Client: The target is a WYL domain-containing protein from a Tissierellia bacterium: MKVVAKPIEVLAVFSTDGNIRPYRFRVESQNHMQMIRVDRVICVEEERVAGIHAIHFDCRSRINDQEVMYQLRYQTHDCRWILFKI

The starting antibody Fv is: VH: QVQLVQSGAEVKKPGSSVKVSCKASGGLLRYHALGWVRQAPGQGLEWVGSVSWNTLKTNYARKFQGRVTITADKSSNIAYMELTSLRFEDTAVYYCARISLVFDLVRGRTYLSDMRVWGQGTTVTVSS VL: QSALTQPPSASGSPGQSVTISCTGTYNDIGKLDSVSWYQQHAGKVPKLMIFEVSWRHSGVPDRFSGSKSGNTASLTVSGLQAEDEADYYCSSFDFDTGNIVFGGGTKLTVL

Predicted complex (target, then binder):
Amino acid sequence: MKVVAKPIEVLAVFSTDGNIRPYRFRVESQNHMQMIRVDRVICVEEERVAGIHAIHFDCRSRINDQEVMYQLRYQTHDCRWILFKI
Amino acid sequence: QVQLVQSGAEVKKPGSSVKVSCKASGGLLRYHALGWVRQAPGQGLEWVGSVSWNTLKTNYARKFQGRVTITADKSSNIAYMELTSLRFEDTAVYYCARISLVFDLVRGRTYLSDMRVWGQGTTVTVSS
Amino acid sequence: QSALTQPPSASGSPGQSVTISCTGTYNDIGKLDSVSWYQQHAGKVPKLMIFEVSWRHSGVPDRFSGSKSGNTASLTVSGLQAEDEADYYCSSFDFDTGNIVFGGGTKLTVL
Repeated sequence: MKVVAKPIEVLAVFSTDGNIRPYRFRVESQNHMQMIRVDRVICVEEERVAGIHAIHFDCRSRINDQEVMYQLRYQTHDCRWILFKI
Repeated sequence: QVQLVQSGAEVKKPGSSVKVSCKASGGLLRYHALGWVRQAPGQGLEWVGSVSWNTLKTNYARKFQGRVTITADKSSNIAYMELTSLRFEDTAVYYCARISLVFDLVRGRTYLSDMRVWGQGTTVTVSS
Repeated sequence: QSALTQPPSASGSPGQSVTISCTGTYNDIGKLDSVSWYQQHAGKVPKLMIFEVSWRHSGVPDRFSGSKSGNTASLTVSGLQAEDEADYYCSSFDFDTGNIVFGGGTKLTVL
């Protein structure tokens, strides 16, 4: 997998049980924003990387007729979402 | 790193019950289930059942329905598996495992998936 | 009994490739992409190798790969090494029962 660490906009649900579920995100691609649906959230881990507390979401989506595995990260202190790996 | 530490070996008589514990440490459980898999001597892996950590929803393999109870204590991070009416064929190593809960947006379903972290196993021997 | 069918054994020479099949039904392997593969050396706890059909778990060498076609999943071990000798189990989620189901296991021998 390739580390890209791109800031992204995410539509997510913050459930009453305290779980966070990303549903869709937007990625800049060749002069326009492409919306990508998160088809599956496979595994969720809480990590502290370089002093940054984040929740890591291992995800899978069909993008351009190909299945793509990627990781989203939610940095809890700053409330920022990152597309970290593709 | 998540670690799962199980209770010690048990020797039981037929007709009795056993309760095996599995203590989780060092990781997030909210997005997971704790499951139980057994392995009789010389045999393959056999699913017993699970408890989803956040909802406490249980699933039991049909073979064990009515004899197994799986519970979780969120305050202590301990899951339990109790198996009643023990038989000689219940002799096995019983593993607990942390199970990924997959959220599938396309189908609108959450389902059990992989077991990334395993306990060391608890040997249960049923003998008269 | 196991709902997933695996060959009881498989073998290959060092450096060769071996493929282990795992056949189920539409309601387990066919319908969802929830197939996992576990390696178990004698006397050891099982170790996750592959999840979600084809995703390698952290630390698993690239020579392990997974795939699926219809109701059959496959684990391929390329560049076979002596330490690959172990029992291999597939698993999947059964949509109808809500339970995990395992294959019967395959003993992989390195010749």

Consultant: All structures and binding effects here are predictions from scoring modelled interfaces, not measurements.

Client: Numbering each chain sequentially, round one makes VH D114E and VL F51W. Asp114 has no steady contact, and Phe51 rests on target Ile42. What happens?

Consultant: The pair comes out behind in the prediction, so the starting design remains the reference. Glu114 grazes target Cys43, and Trp51 covers Ile42, Cys43 and Asp58. The added contacts don't explain the setback.

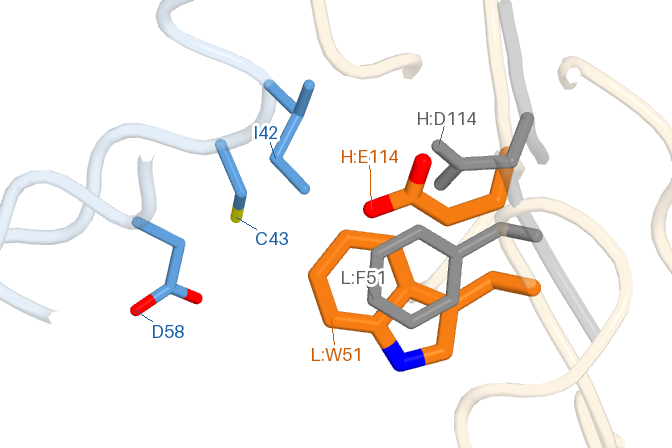
VL F51W and VH D114E by target Ile42, Cys43 and Asp58, with old side chains gray, new ones orange and the target blue. The close-ups each come from a single predicted structure, whose polar contacts are dashed; some don't hold up in repeat predictions, and the text doesn't count them.

Client: What about VH L28I and L101I? Leu28 lies against target Glu46, while Leu101 brushes Val41 and Ile42.

Consultant: Predicted affinity is essentially unchanged, and the reference stands. Both isoleucines keep those contacts, suggesting that either hydrophobic shape fits.

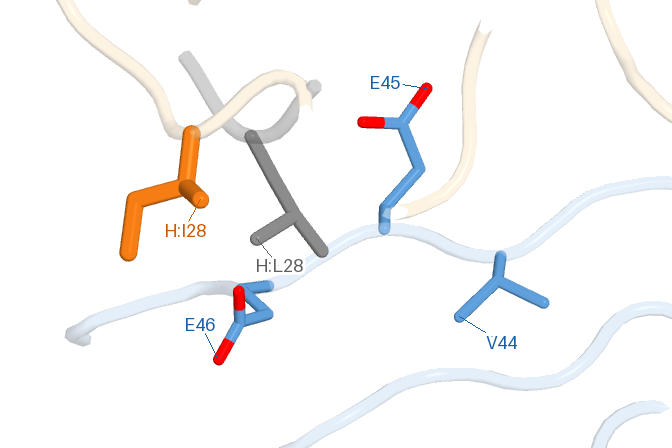
VH L28I beside target Val44, Glu45 and Glu46.

Client: Next come VH F103V and L105Q. Phe103 touches target Arg21 and Tyr23, and Leu105 touches Tyr23 and Asp39. Their backbones hydrogen-bond to those of target Val41 and Asp39, respectively.

Consultant: This is predicted to strengthen binding and becomes the reference. Val103 gives up Tyr23, but both backbone bonds survive. Gln105 stays against Tyr23 and adds hydrogen bonds to the target backbone at Pro22 and Val38. Its amide probably satisfies polar groups that leucine cannot, though the two replacements share the credit.

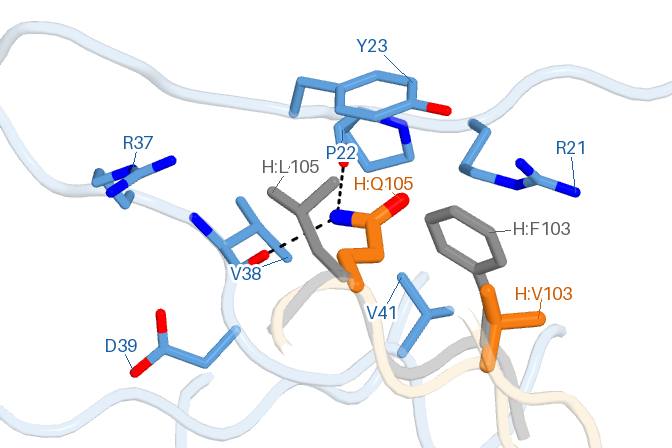
VH L105Q and F103V among target Arg21, Pro22, Tyr23, Val38, Asp39 and Val41.

Client: Round four combines VH H32L and D104N with VL D33Y and W55M. His32 hydrogen-bonds to target Val44's backbone, Asp104 leans on Arg40, Asp33 forms salt bridges with Arg40 and Arg60, and Trp55 covers Val68 and Met69.

Consultant: Predicted affinity falls sharply, and none is kept. Leu32 loses steady contact, Asn104 stays against Arg40, Tyr33 only skims it, and Met55 retains just Met69. Removing two negative charges near the target's arginines is a likely cost, as is losing the histidine's bond.

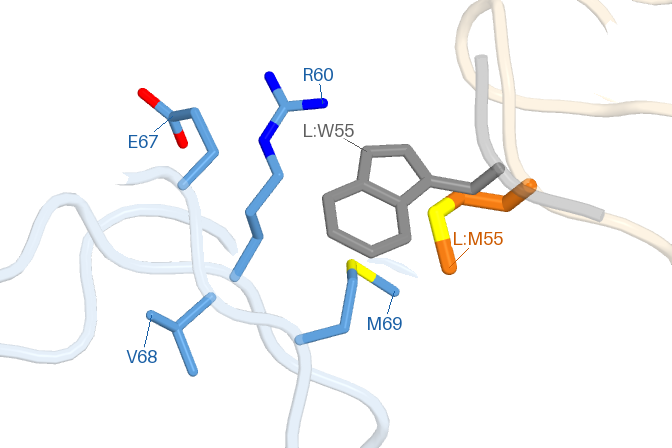
VL W55M near target Arg60, Glu67, Val68 and Met69.

Client: And VH R30Q with N54K? Arg30 contacts target Gly18 and hydrogen-bonds to Asn19 and the Asp17 backbone. Asn54 also hydrogen-bonds to Asp17.

Consultant: The pair is computed to be favorable and takes over as the reference. Gln30 keeps only a hydrogen bond to Asn19, while Lys54 makes a salt bridge with Asp17. Positive charge may be better placed at VH 54, where it meets the target loop's carboxylate.

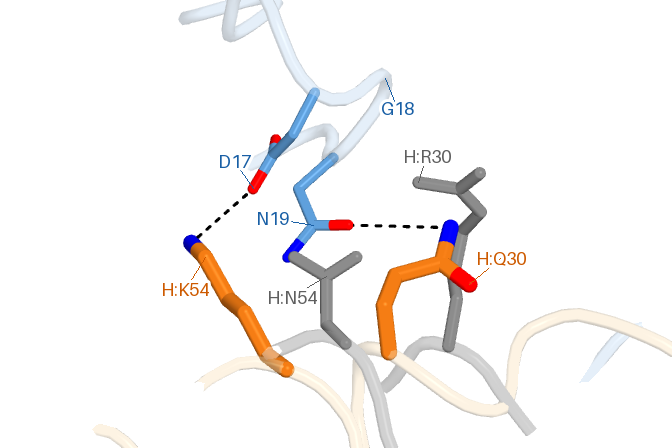
VH R30Q and N54K facing target Asp17, Gly18 and Asn19.

Client: Now take VH G26T, R98Q, S100R and V102Q. Gly26 grazes target Glu46, Arg98 pairs with Glu45, Ser100 touches Cys43, and Val102 sits against Arg40 and Ile42.

Consultant: This comes out far behind in the prediction and is dropped. The complex cannot be modelled with confidence, so the new contacts are unknown. Losing Arg98's charge, crowding Cys43 or putting a polar group against Ile42 could each contribute.

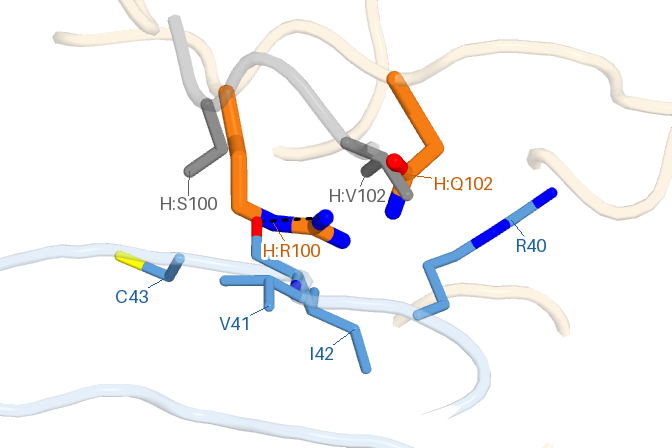
VH V102Q and S100R with target Arg40, Val41, Ile42 and Cys43.

Client: Round seven brings VH L34M and S100N, plus VL D28N and L32A. Only Ser100 has a steady target contact, with Cys43.

Consultant: Predicted affinity rises, and all four enter the reference. Asn100 still touches Cys43, and the other three remain out of steady contact. Elsewhere, VH Tyr111 gains a hydrogen bond to target Arg40, but other interactions disappear. The contacts offer no clear explanation, though the loops may settle differently.

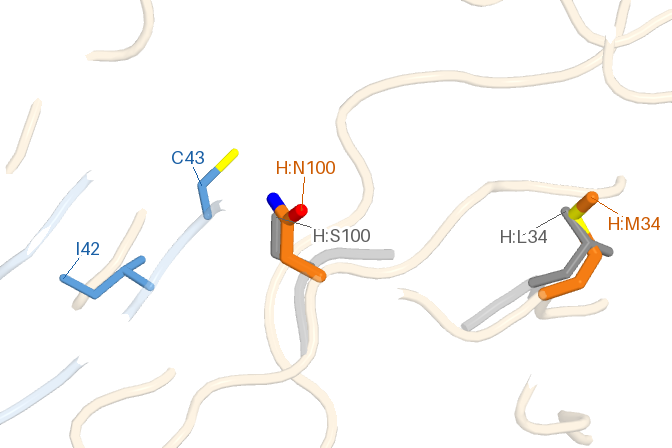
VH S100N and L34M, shown with target Ile42 and Cys43.

Client: How do VH V106K and VL W55I fare? Val106 rests on target Asp39, and Trp55 on Met69.

Consultant: They are predicted to weaken binding, so the reference holds. Both contacts persist, but Lys106 forms no salt bridge with Asp39. Elsewhere, VL Phe51 leaves target Met69, and VH Arg116 loses its salt bridge to target Asp58. The smaller isoleucine may cover the Met69 patch less well.

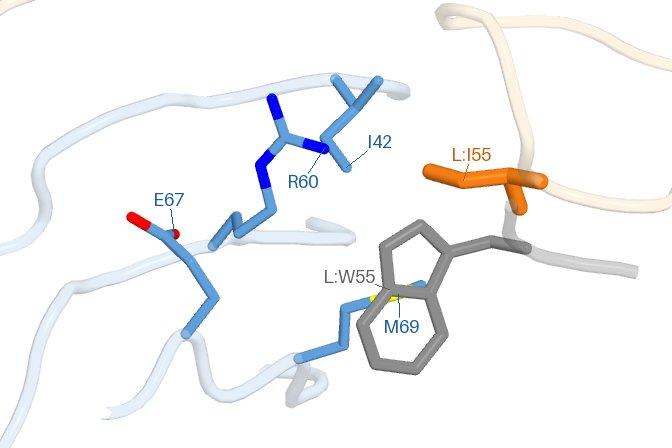
VL W55I near target Ile42, Arg60, Glu67 and Met69.

Client: Consider VH L28V and Y31F with VL D33S and E52Y. Leu28 touches target Glu45, Glu46 and Ile55. Tyr31 contacts Asn19 and Val44 and hydrogen-bonds to Ile20's backbone. Asp33 pairs with Arg60, and Glu52 with both Arg40 and Arg60.

Consultant: The set is computed to be strongly unfavorable and is discarded. Val28 keeps only Glu46. Phe31 spreads onto Ile55 and Phe57 but loses the bond to Ile20. Ser33 and Tyr52 both hydrogen-bond to Arg40, yet neutral groups are probably poor substitutes for three salt bridges.

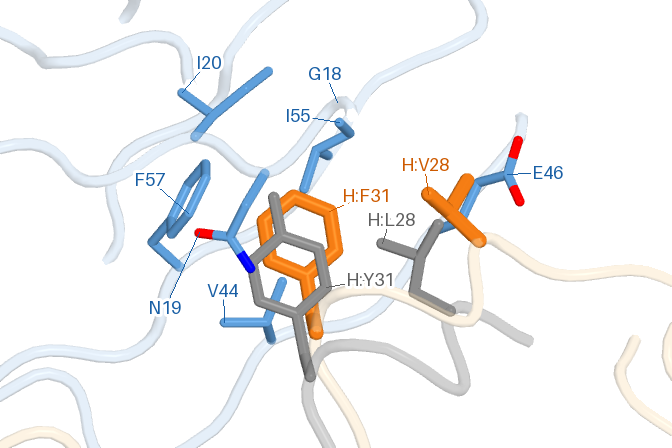
VH Y31F and L28V by target Asn19, Ile20, Val44, Glu46, Ile55 and Phe57.

Client: Round ten has VH H32F and K54I, with VL E52T and W55I. His32 bonds to target Val44's backbone, Lys54 pairs with Asp17, Glu52 pairs with Arg40 and Arg60, and Trp55 touches Met69.

Consultant: Predicted affinity falls, leaving the reference in place. Phe32 and Thr52 make only glancing contacts, Ile54 merely rests on Asp17, and Ile55 keeps Met69. The lost hydrogen bond and charge pairs plausibly explain it, though their shares cannot be separated.

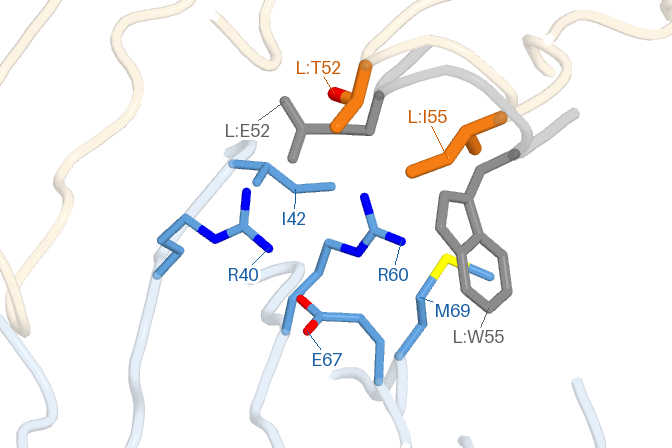
VL E52T and W55I with target Arg40, Ile42, Arg60, Glu67 and Met69.

Client: What of VH Q30H and Q105Y? Gln30 contacts target Asn19. Gln105 touches Arg21 and Tyr23 and bonds to the backbone at Pro22, Val38 and Asp39.

Consultant: The prediction puts this behind the reference, which stays. His30 still engages Asn19. Tyr105 touches more target residues but loses Arg21 and the hydrogen bond to Val38. A ring may suit these backbone groups less well than an amide, although His30 could also be responsible.

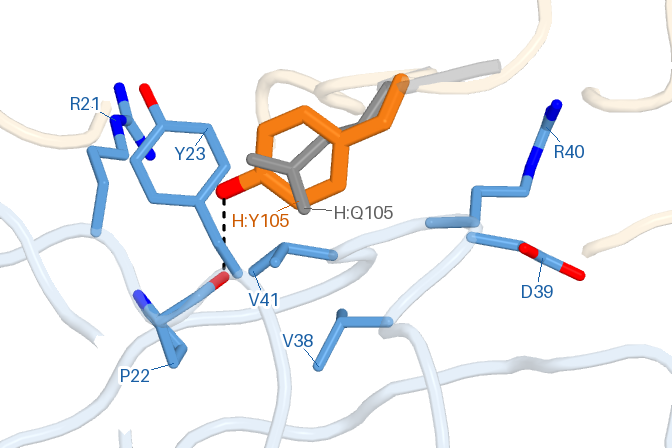
VH Q105Y among target Arg21, Pro22, Tyr23, Val38, Asp39 and Val41.

Client: Then there are VH R98K and VL E52S. Arg98 forms a salt bridge with target Glu45. Glu52 bridges Arg40 and Arg60 and touches Ile42.

Consultant: Together they are computed to be unfavorable, and neither is kept. Lys98 preserves its salt bridge, while Ser52 only hydrogen-bonds to Arg60. That points to the missing glutamate, whose charge and reach serve two arginines at once.

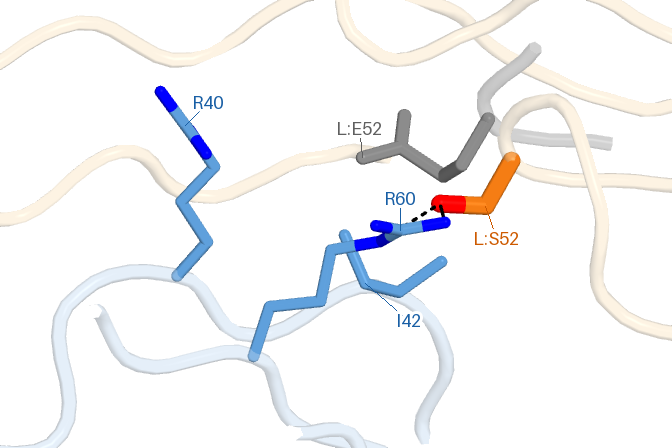
VL E52S beside target Arg40, Ile42 and Arg60.

Client: Round thirteen pairs VH S52D with Q105N. Ser52 has no steady contact, and Gln105 holds the target backbone at Pro22, Val38 and Asp39.

Consultant: The prediction is about level, so the reference is retained. Asp52 makes no steady contact either. Asn105 keeps all three backbone bonds and adds a hydrogen bond to target Arg21, suggesting that the amide matters more than its exact reach.

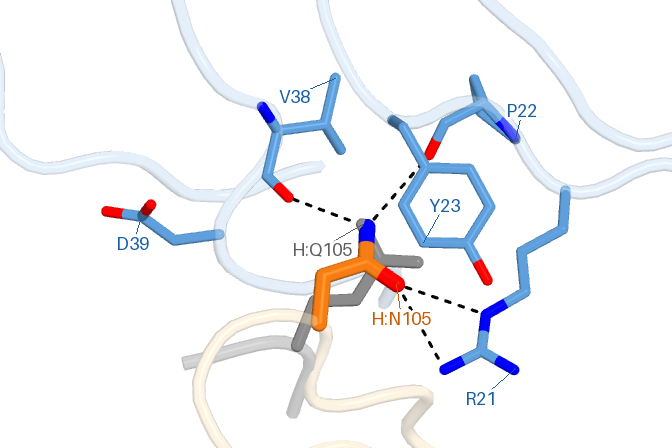
VH Q105N with target Arg21, Pro22, Tyr23, Val38 and Asp39.

Client: What follows from VH D104L and Y111S? Both original residues engage target Arg40, Asp104 by a salt bridge and Tyr111 by a hydrogen bond.

Consultant: They are predicted to weaken binding greatly and are set aside. Leu104 only lies against Arg40, and Ser111 has no steady contact. The arginine loses two polar partners, which hydrophobic contact apparently cannot make up for.

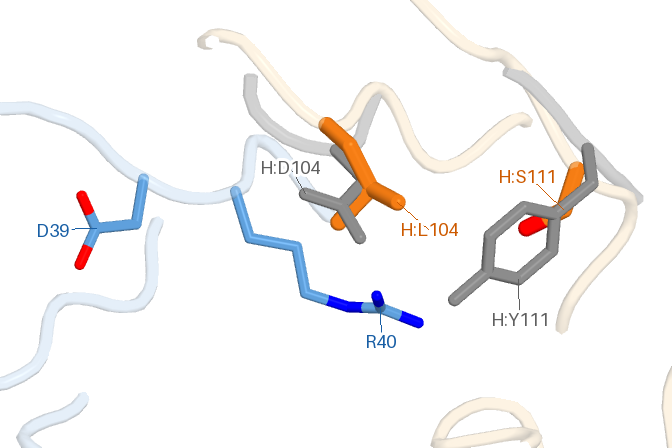
VH D104L and Y111S near target Asp39 and Arg40.

Client: And VH Q105M with VL F95Y? Gln105 has its bonds to the target backbone, while Phe95 makes no steady contact.

Consultant: This comes out behind in the prediction and is not adopted. Tyr95 stays off the target. Met105 keeps the backbone-to-backbone bond with Asp39 but loses those to Pro22 and Val38. Its size resembles glutamine's, so the missing amide is the likely cause.

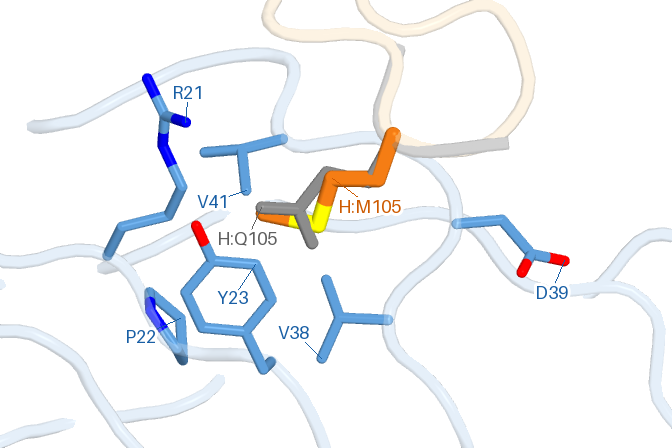
VH Q105M among target Arg21, Pro22, Tyr23, Val38, Asp39 and Val41.

Client: Which design is best overall?

Consultant: The reference from round seven, which comes out far ahead of the start in the prediction, with a confidently modelled interface. It carries VH R30Q, L34M, S100N, N54K, F103V and L105Q, plus VL D28N and L32A: VH: QVQLVQSGAEVKKPGSSVKVSCKASGGLLQYHAMGWVRQAPGQGLEWVGSVSWKTLKTNYARKFQGRVTITADKSSNIAYMELTSLRFEDTAVYYCARINLVVDQVRGRTYLSDMRVWGQGTTVTVSS VL: QSALTQPPSASGSPGQSVTISCTGTYNNIGKADSVSWYQQHAGKVPKLMIFEVSWRHSGVPDRFSGSKSGNTASLTVSGLQAEDEADYYCSSFDFDTGNIVFGGGTKLTVL

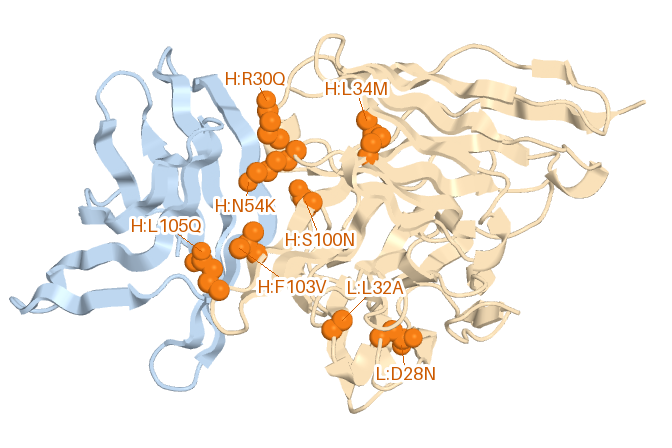
The whole final complex, with the target pale blue, the binder pale orange and side chains that differ from the start as orange spheres.

Client: So what does this target want from a binder?

Consultant: Replacements always came in groups, so each preference is an inference. The predictions favor acidic partners for target Arg40 and Arg60, from VH Asp104 and VL Asp33 and Glu52, supported by VH Tyr111. They also favor positive charges at VH 54 and 98, facing target Asp17 and Glu45.

The target's backbone is the other anchor. VH 103 and 105 bond to it at Val41 and Asp39, and an amide side chain at 105, glutamine or asparagine, reaches Pro22 and Val38. VH Tyr31 and His32 hold it at Ile20 and Val44. Hydrophobic cover for target Ile42 and Met69 comes from VH Val102 and VL Phe51 and Trp55.

The predictions argue against neutralizing the acids around the two arginines, shrinking VL Trp55, or trading hydrogen bonds and salt bridges for broader nonpolar contact.